# Nanobody design against a glutathione S-transferase domain protein

The target is a glutathione S-transferase domain protein from Actinomycetes.

Target sequence: MIFHLAFVADWDAAQAPGEYTVSTRGASLADVGFIHCSTAEQWRGVRERFYADVLAADLVLLSIDPTGLDVRHEPPAPGAEELFPHLYGPLPVSAVTGTAPVE

Starting nanobody, numbered sequentially along the chain: QVQLQESGGGLVQAGGSLRLSCAASGNTDKIHYMGWYRQAPGKEREFVAAILKSGITDYADSVKGRFTISRDNAKNTVYLQMNSLKPEDTAVYYCASNEYVYWGQGTQVTVSS

Modelled complex:
């Protein structure tokens, strides 16, 4: 199970096409080449560091089943040892097994 | 695409000061977070300081009170003022934007005892 912090508006917009293509705040899948995801242990730190100015009501936590997806655990930069799940390709809405509010 | 370029590194004596700059170019309207990380030889890259477009700042405990991050949105540039430098501050300092997506090539800071 991997996780992704999404803006509610972006998650809502993904329903009609059936796929989600935002990598992270301010960057699309096309910009980056992968969707930036988190483990269960990582997503709160990402929220606190990169989304501190965003109201909790504007975010939703996506739970993603990685089965059949091209997910690679990679360091975010040379010399970093912490690995983050990177999804290489669009996120099918059907791969999202749950949503949760962000506190 | 966003490109980040650091400058301002150099050699300084302990107790001295340096000011680092990170200039962003390209699709800069999409930048909401800019931060500084550093890496000493044989160590992991570690967080130093960050500033959001909103002006909210965050600092590692090891630099609080000594380092100040600021942002000039008109120039798409972030500054790190480093005061009271110590030998343990010696590292390559990297600018980063967004959630680890864009990185500069780094600037060397060396603090001699």

Every structure and effect described here is computed, and none rests on a binding measurement.

## CDR3 and CDR2 around the target's Phe50

If Y100W is tested, it should come out about level with the starting design. The binder's Tyr100, in CDR3, rests against the target's Phe50, Pro76 and Phe84, and tryptophan covers the same hydrophobic patch. The binder's Asn98 also gains a hydrogen bond to the backbone of target Arg25. Either ring seems to suit the patch, and the starting design stays.

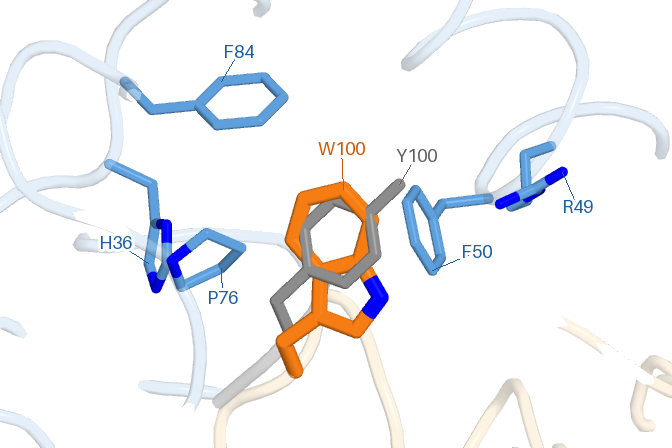
Y100W is shown with the old side chain in gray, the new one in orange, and target residues including Phe50, Pro76 and Phe84 in blue. Throughout, dashed lines are the polar contacts of just the one model drawn; the text counts only contacts that most of the models share.

Set against the starting design, the I56E/D58R/Y100H mutant is predicted to bind far worse. It has no reliable modelled position, so only the old contacts offer clues. In CDR2, Ile56 lies against the target's Ala52 and Asp53, where a glutamate could be repelled. Binder Asp58 grazes target Arg49, so arginine there could also bring like charges together. Histidine offers the hydrophobic patch a smaller, more polar ring. Any of these could contribute.

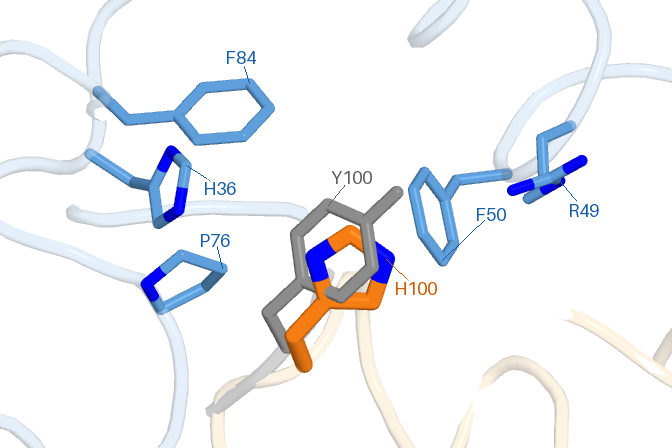
Y100H, overlaid on the earlier design's pose, is shown with target Phe50, Pro76 and Phe84.

Y33A/S54Y/Y100G is expected to make the binder much weaker. The changes strip away the CDR1 ring that meets the target's Arg49 and Phe50, remove the side chain at binder position 100, and put a bulky tyrosine where Ser54 touches target Asp53. No dependable complex emerges, and lost packing cannot be separated from possible crowding.

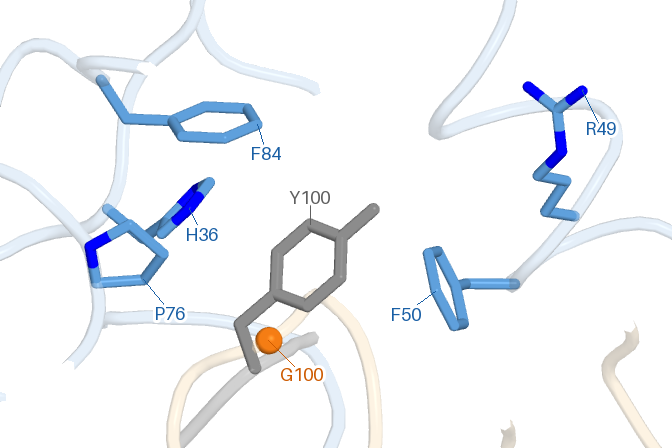
Y100G is shown with target Phe50, Pro76 and Phe84.

Carrying L52S/I56V/E99I, the binder is predicted to attach much less firmly. Its Leu52 and Ile56 both cover the target's Ala52 and Asp53, and both are shortened. Its Glu99, in CDR3, hydrogen bonds to target Thr24 and sits against His36, Val46 and Phe50, and an isoleucine side chain cannot form that bond. The mutant's placement is uncertain, and no single change can be blamed.

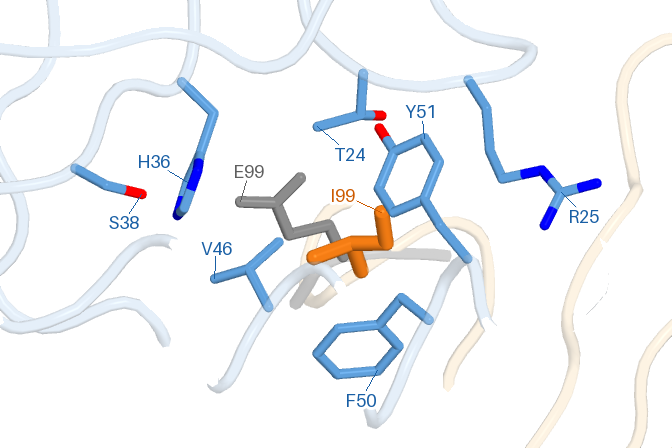
E99I is shown with target Thr24, His36, Val46 and Phe50.

## The Thr24–His36 pocket and the CDR2 flank

If E99W is tested, it should come out behind the best design so far, still the starting sequence. A large, rigid ring replaces the flexible polar side chain that reaches the target's Thr24 and His36. The model cannot place this mutant with confidence, but a reasonable inference is that the pocket accommodates such bulk poorly, despite its hydrophobic Val46 and Phe50.

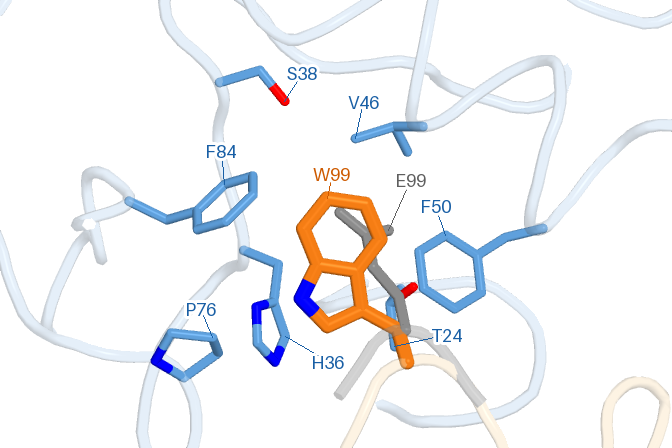
E99W is shown with target Thr24, His36, Val46 and Phe50.

The D58Y mutant is predicted to be far inferior to the best design so far. Binder Asp58 only brushes target Arg49, and the mutant gives no trustworthy arrangement, so the contacts do not explain a loss this large. A negative charge near the arginine may matter more than that light touch suggests, or tyrosine may be too large.

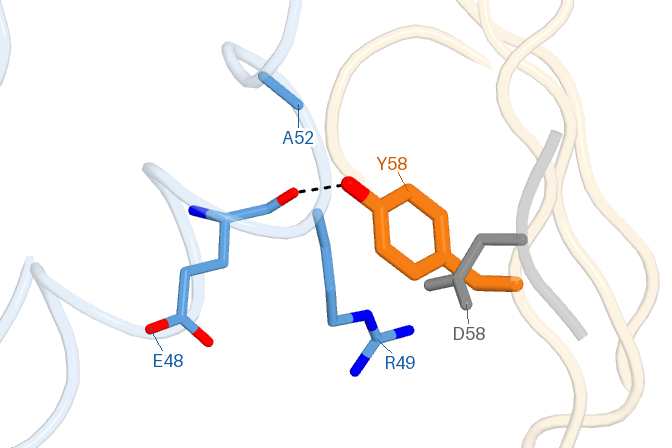
D58Y is shown with target Glu48, Arg49 and Ala52.

E99D/Y100L/Y102A is expected to weaken binding greatly. Aspartate keeps the charge of binder Glu99 but may be too short to reach target Thr24. Leucine takes the aromatic ring away from the target's Phe50, Pro76 and Phe84, and alanine removes a CDR3 tyrosine that skims target Asp31. With three changes and no settled complex, the cause remains open.

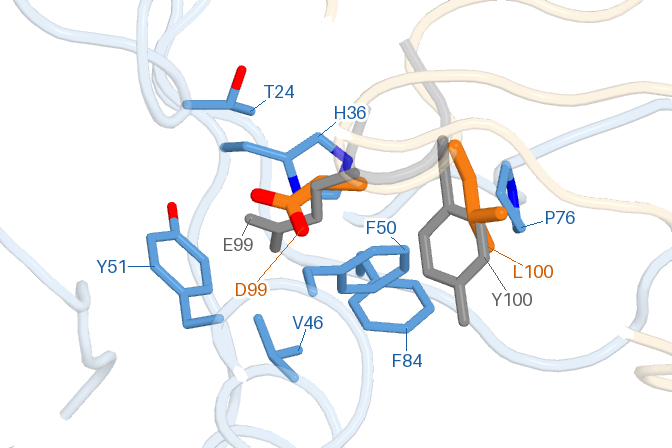
E99D and Y100L are shown with target Thr24, His36, Phe50, Pro76 and Phe84.

With K30R/L52Y/I56V, the binder should hold the target far less firmly. Its Lys30, in CDR1, touches target Gly26 and forms a salt bridge with Asp31, which arginine could in principle preserve. The CDR2 changes enlarge one side chain and shorten another over the target's Ala52 and Asp53. That may spoil the fit, but the predicted docking is too uncertain to tell.

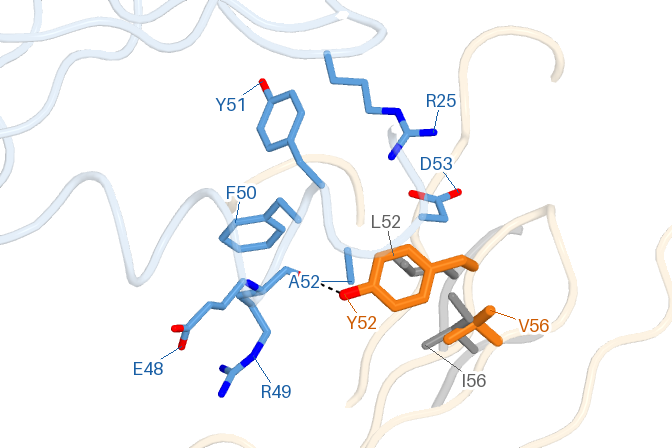
L52Y and I56V are shown with target Phe50, Ala52 and Asp53.

If E99Q is tested, it should come out ahead of the best design so far. Glutamine keeps the hydrogen bond to target Thr24 and the packing on His36 and Phe50, and its backbone gains a hydrogen bond to His36. It gives up contact with Val46, while binder Tyr100 loses target Phe84. A neutral amide probably suits this partly hydrophobic pocket because it offers the same reach without burying a charge. E99Q is carried forward.

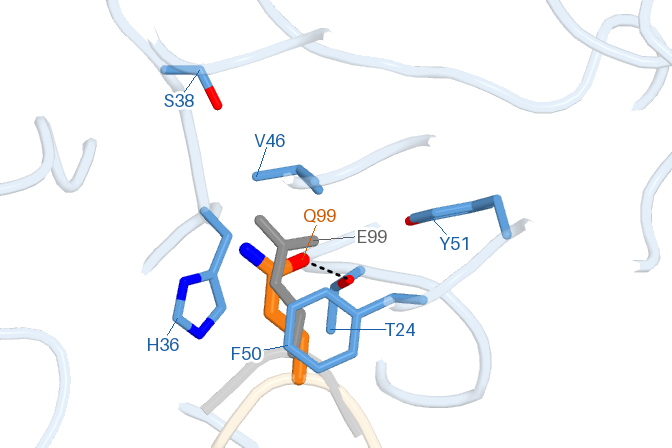
E99Q is shown with target Thr24, His36, Val46 and Phe50.

## The Arg49–Phe50 helix and its surroundings

Set against the best design so far, the A50I mutant is predicted to bind far worse. The binder's Ala50, in CDR2, has no consistent target contact, whereas isoleucine reaches the target's Arg49 and Phe50. However, binder Tyr33 loses Arg49, Ser54 loses a hydrogen bond to target Asp53, and Gln99 stops packing on His36. The added bulk appears to wedge its neighbors away from the target.

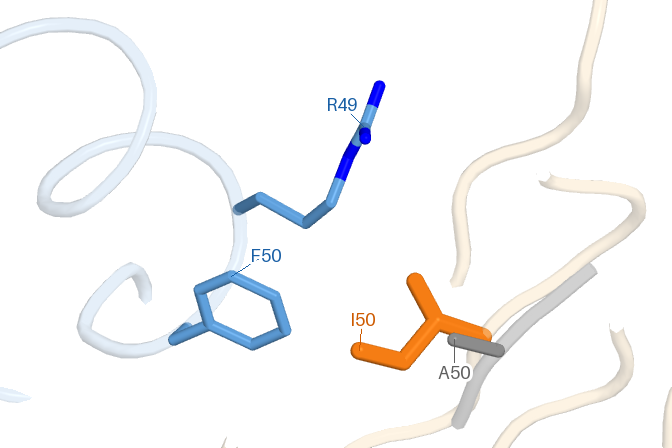
A50I is shown with target Arg49 and Phe50.

D58S/N98K/Q99F is expected to make binding much poorer. In the best design so far, binder Asp58 forms a salt bridge with target Arg49, which serine cannot keep. Binder Asn98, in CDR3, lightly touches the target's Arg25, Gly26 and Phe50, so lysine could add a positive charge beside an arginine. Phenylalanine removes the amide at position 99. No credible complex is available to apportion the loss.

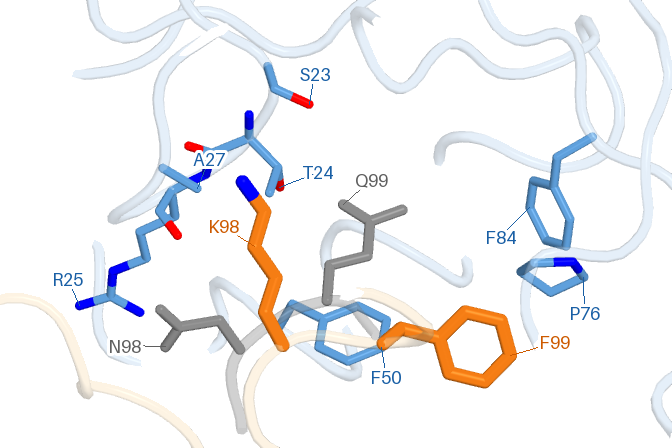
Q99F and N98K, overlaid on the earlier design's pose, are shown with target Thr24, Arg25 and Phe50.

Carrying Q99F alone, the binder is also predicted to attach far less firmly, so this change is enough to cause a large loss. Its position on the target is again unresolved. Phenylalanine cannot replace the side-chain hydrogen bond to target Thr24, and together with E99W it suggests that the pocket prefers a slim polar side chain to a ring.

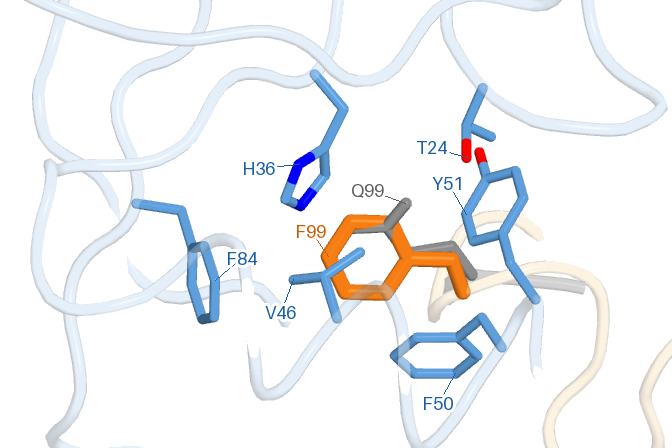
Q99F is shown with target Thr24, His36 and Phe50.

## CDR1 and its neighboring loops

If H32Y is tested, it should come out ahead of the best design so far. The binder's His32, in CDR1, leans on target Arg25, and tyrosine keeps that contact while extending to Gly26. The longer aromatic side chain probably covers this loop more fully, helped by glycine's exposed backbone. H32Y joins E99Q in the best design so far.

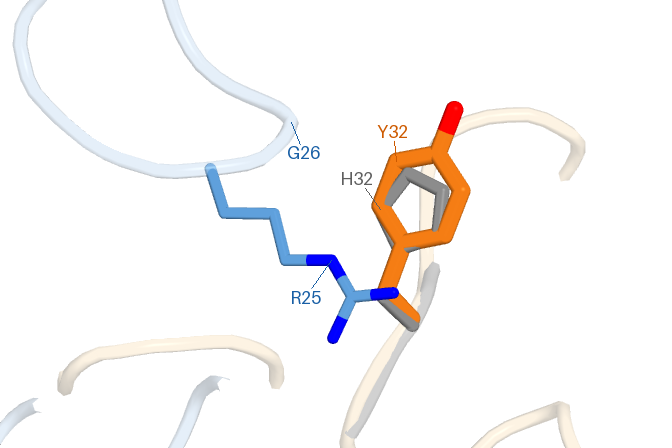
H32Y is shown with target Arg25 and Gly26.

The A50I mutant, now made with Tyr32 in place, is predicted to be far inferior to the best design so far. Isoleucine again meets the target's Arg49 and Phe50, and again binder Tyr33 loses Arg49 and Ser54 loses its hydrogen bond to Asp53. The repetition supports the inference that binder position 50 has little spare room.

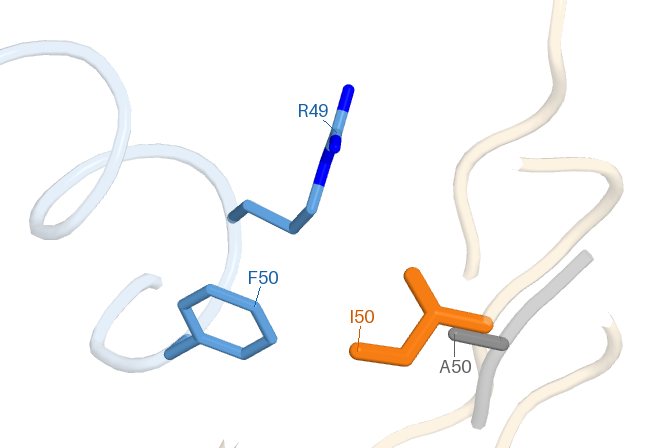
A50I is shown beside target Arg49 and Phe50.

Y33D/Y100W/V101A is expected to make the binder bind better, and all three changes are carried forward. Binder Asp33 keeps contact with target Phe50 but leaves Arg49. Trp100 spans the target's His36, Phe50, Pro76 and Phe84, where tyrosine had been holding only Phe50 and Pro76. Ala101, in CDR3, only grazes the target's Ala27 and Val32, against which valine packed.

The neighbors adjust too. Binder Arg45 gains target Ala77, Leu52 gains Phe50, and the Asn98 backbone bonds to Thr24. Meanwhile Gln99 loses its Thr24 hydrogen bond, along with its packing and backbone bond at His36. The gain may come from this general resettling, and this mutant alone cannot credit any one change.

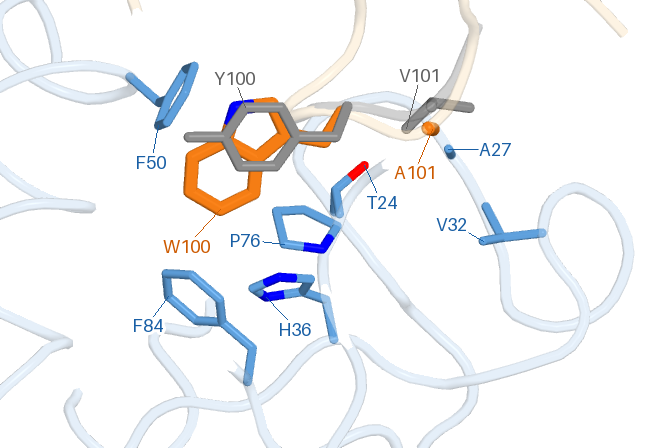
Y100W and V101A are shown with target Ala27, Val32, His36, Phe50, Pro76 and Phe84.

Carrying Y102F, the binder is predicted to attach less firmly than the best design so far. Both rings make only glancing contact near target Asp31. Binder Lys30 gains a salt bridge to Asp31 and Tyr32 a hydrogen bond to Arg25, but both lose Gly26, and framework Glu44 loses a hydrogen bond to the backbone of target Glu81. These mixed shifts do not clearly explain why removing the hydroxyl costs anything.

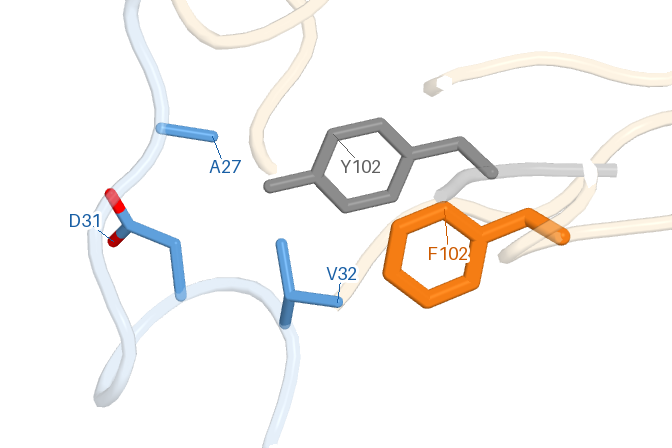
Y102F is shown with target Ala27, Asp31 and Val32.

If the reversal D33Y is tested, it should come out far behind the best design so far. Tyrosine regains target Arg49, and binder Gln99 recovers its Thr24 bond and His36 packing. Yet binder Asp58 loses its salt bridge to Arg49, Leu52 loses Phe50, and the Asn98 backbone lets go of Thr24. This isolates Asp33 as important alongside Trp100 and Ala101, perhaps because a small acidic side chain lets its neighbors settle around the target's Arg49 and Phe50.

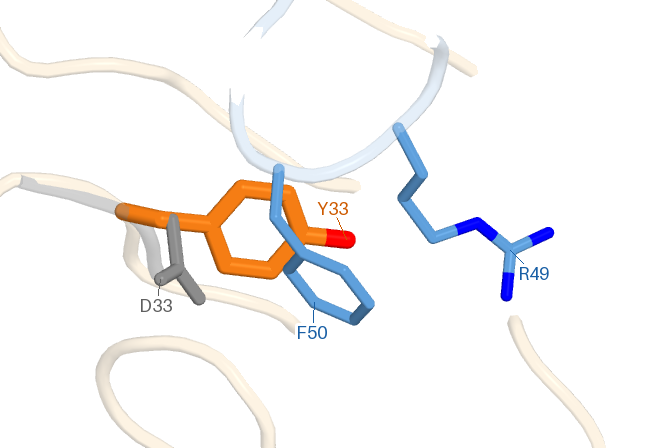
D33Y is shown with target Arg49 and Phe50.

## What this target wants from a binder

The best design overall carries H32Y/Y33D/E99Q/Y100W/V101A. It is predicted to bind far better than the starting nanobody, and its interface is modelled with confidence.

Final sequence: QVQLQESGGGLVQAGGSLRLSCAASGNTDKIYDMGWYRQAPGKEREFVAAILKSGITDYADSVKGRFTISRDNAKNTVYLQMNSLKPEDTAVYYCASNQWAYWGQGTQVTVSS

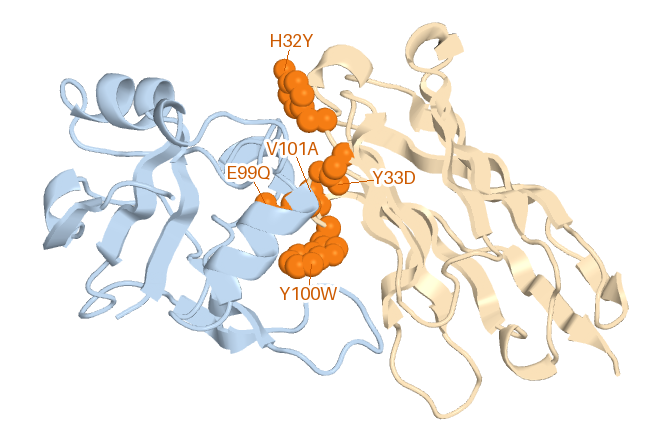
The whole final complex is shown with the target in pale blue, the binder in pale orange and the changed side chains as orange spheres.

The predictions favor a binder that surrounds the target's Phe50, here with Asp33, Leu52, Gln99 and Trp100. Position 99 does best with a slim, neutral polar side chain, which in the final model hydrogen bonds to target His36 and Tyr51. Position 100 suits a large aromatic ring against Pro76 and Phe84, with tyrosine and tryptophan about equal when compared alone. Beside Trp100 and Ala101, position 33 strongly favors aspartate over tyrosine, although the value of Ala101 itself is untested.

Around that center, the predictions favor binder Tyr32 over the target's Arg25 and Gly26, Asp58 opposite Arg49, a small residue at position 50, and tyrosine at 102. Binder Asn98 bonds to the target's Thr24–Gly26 loop, Leu52, Ser54 and Ile56 cover the Ala52–Asp53 edge, and framework Glu44, Arg45 and Trp103 hold the loop from Ala77 to Glu81. None of these is changed alone, so their individual requirements are less certain.

The predictions argue against aromatic rings at binder positions 58 and 99, and against added bulk at 50. As A50I and D33Y suggest, extra contact with the target's Arg49–Phe50 helix is a poor trade when it displaces the binder residues already holding on around it.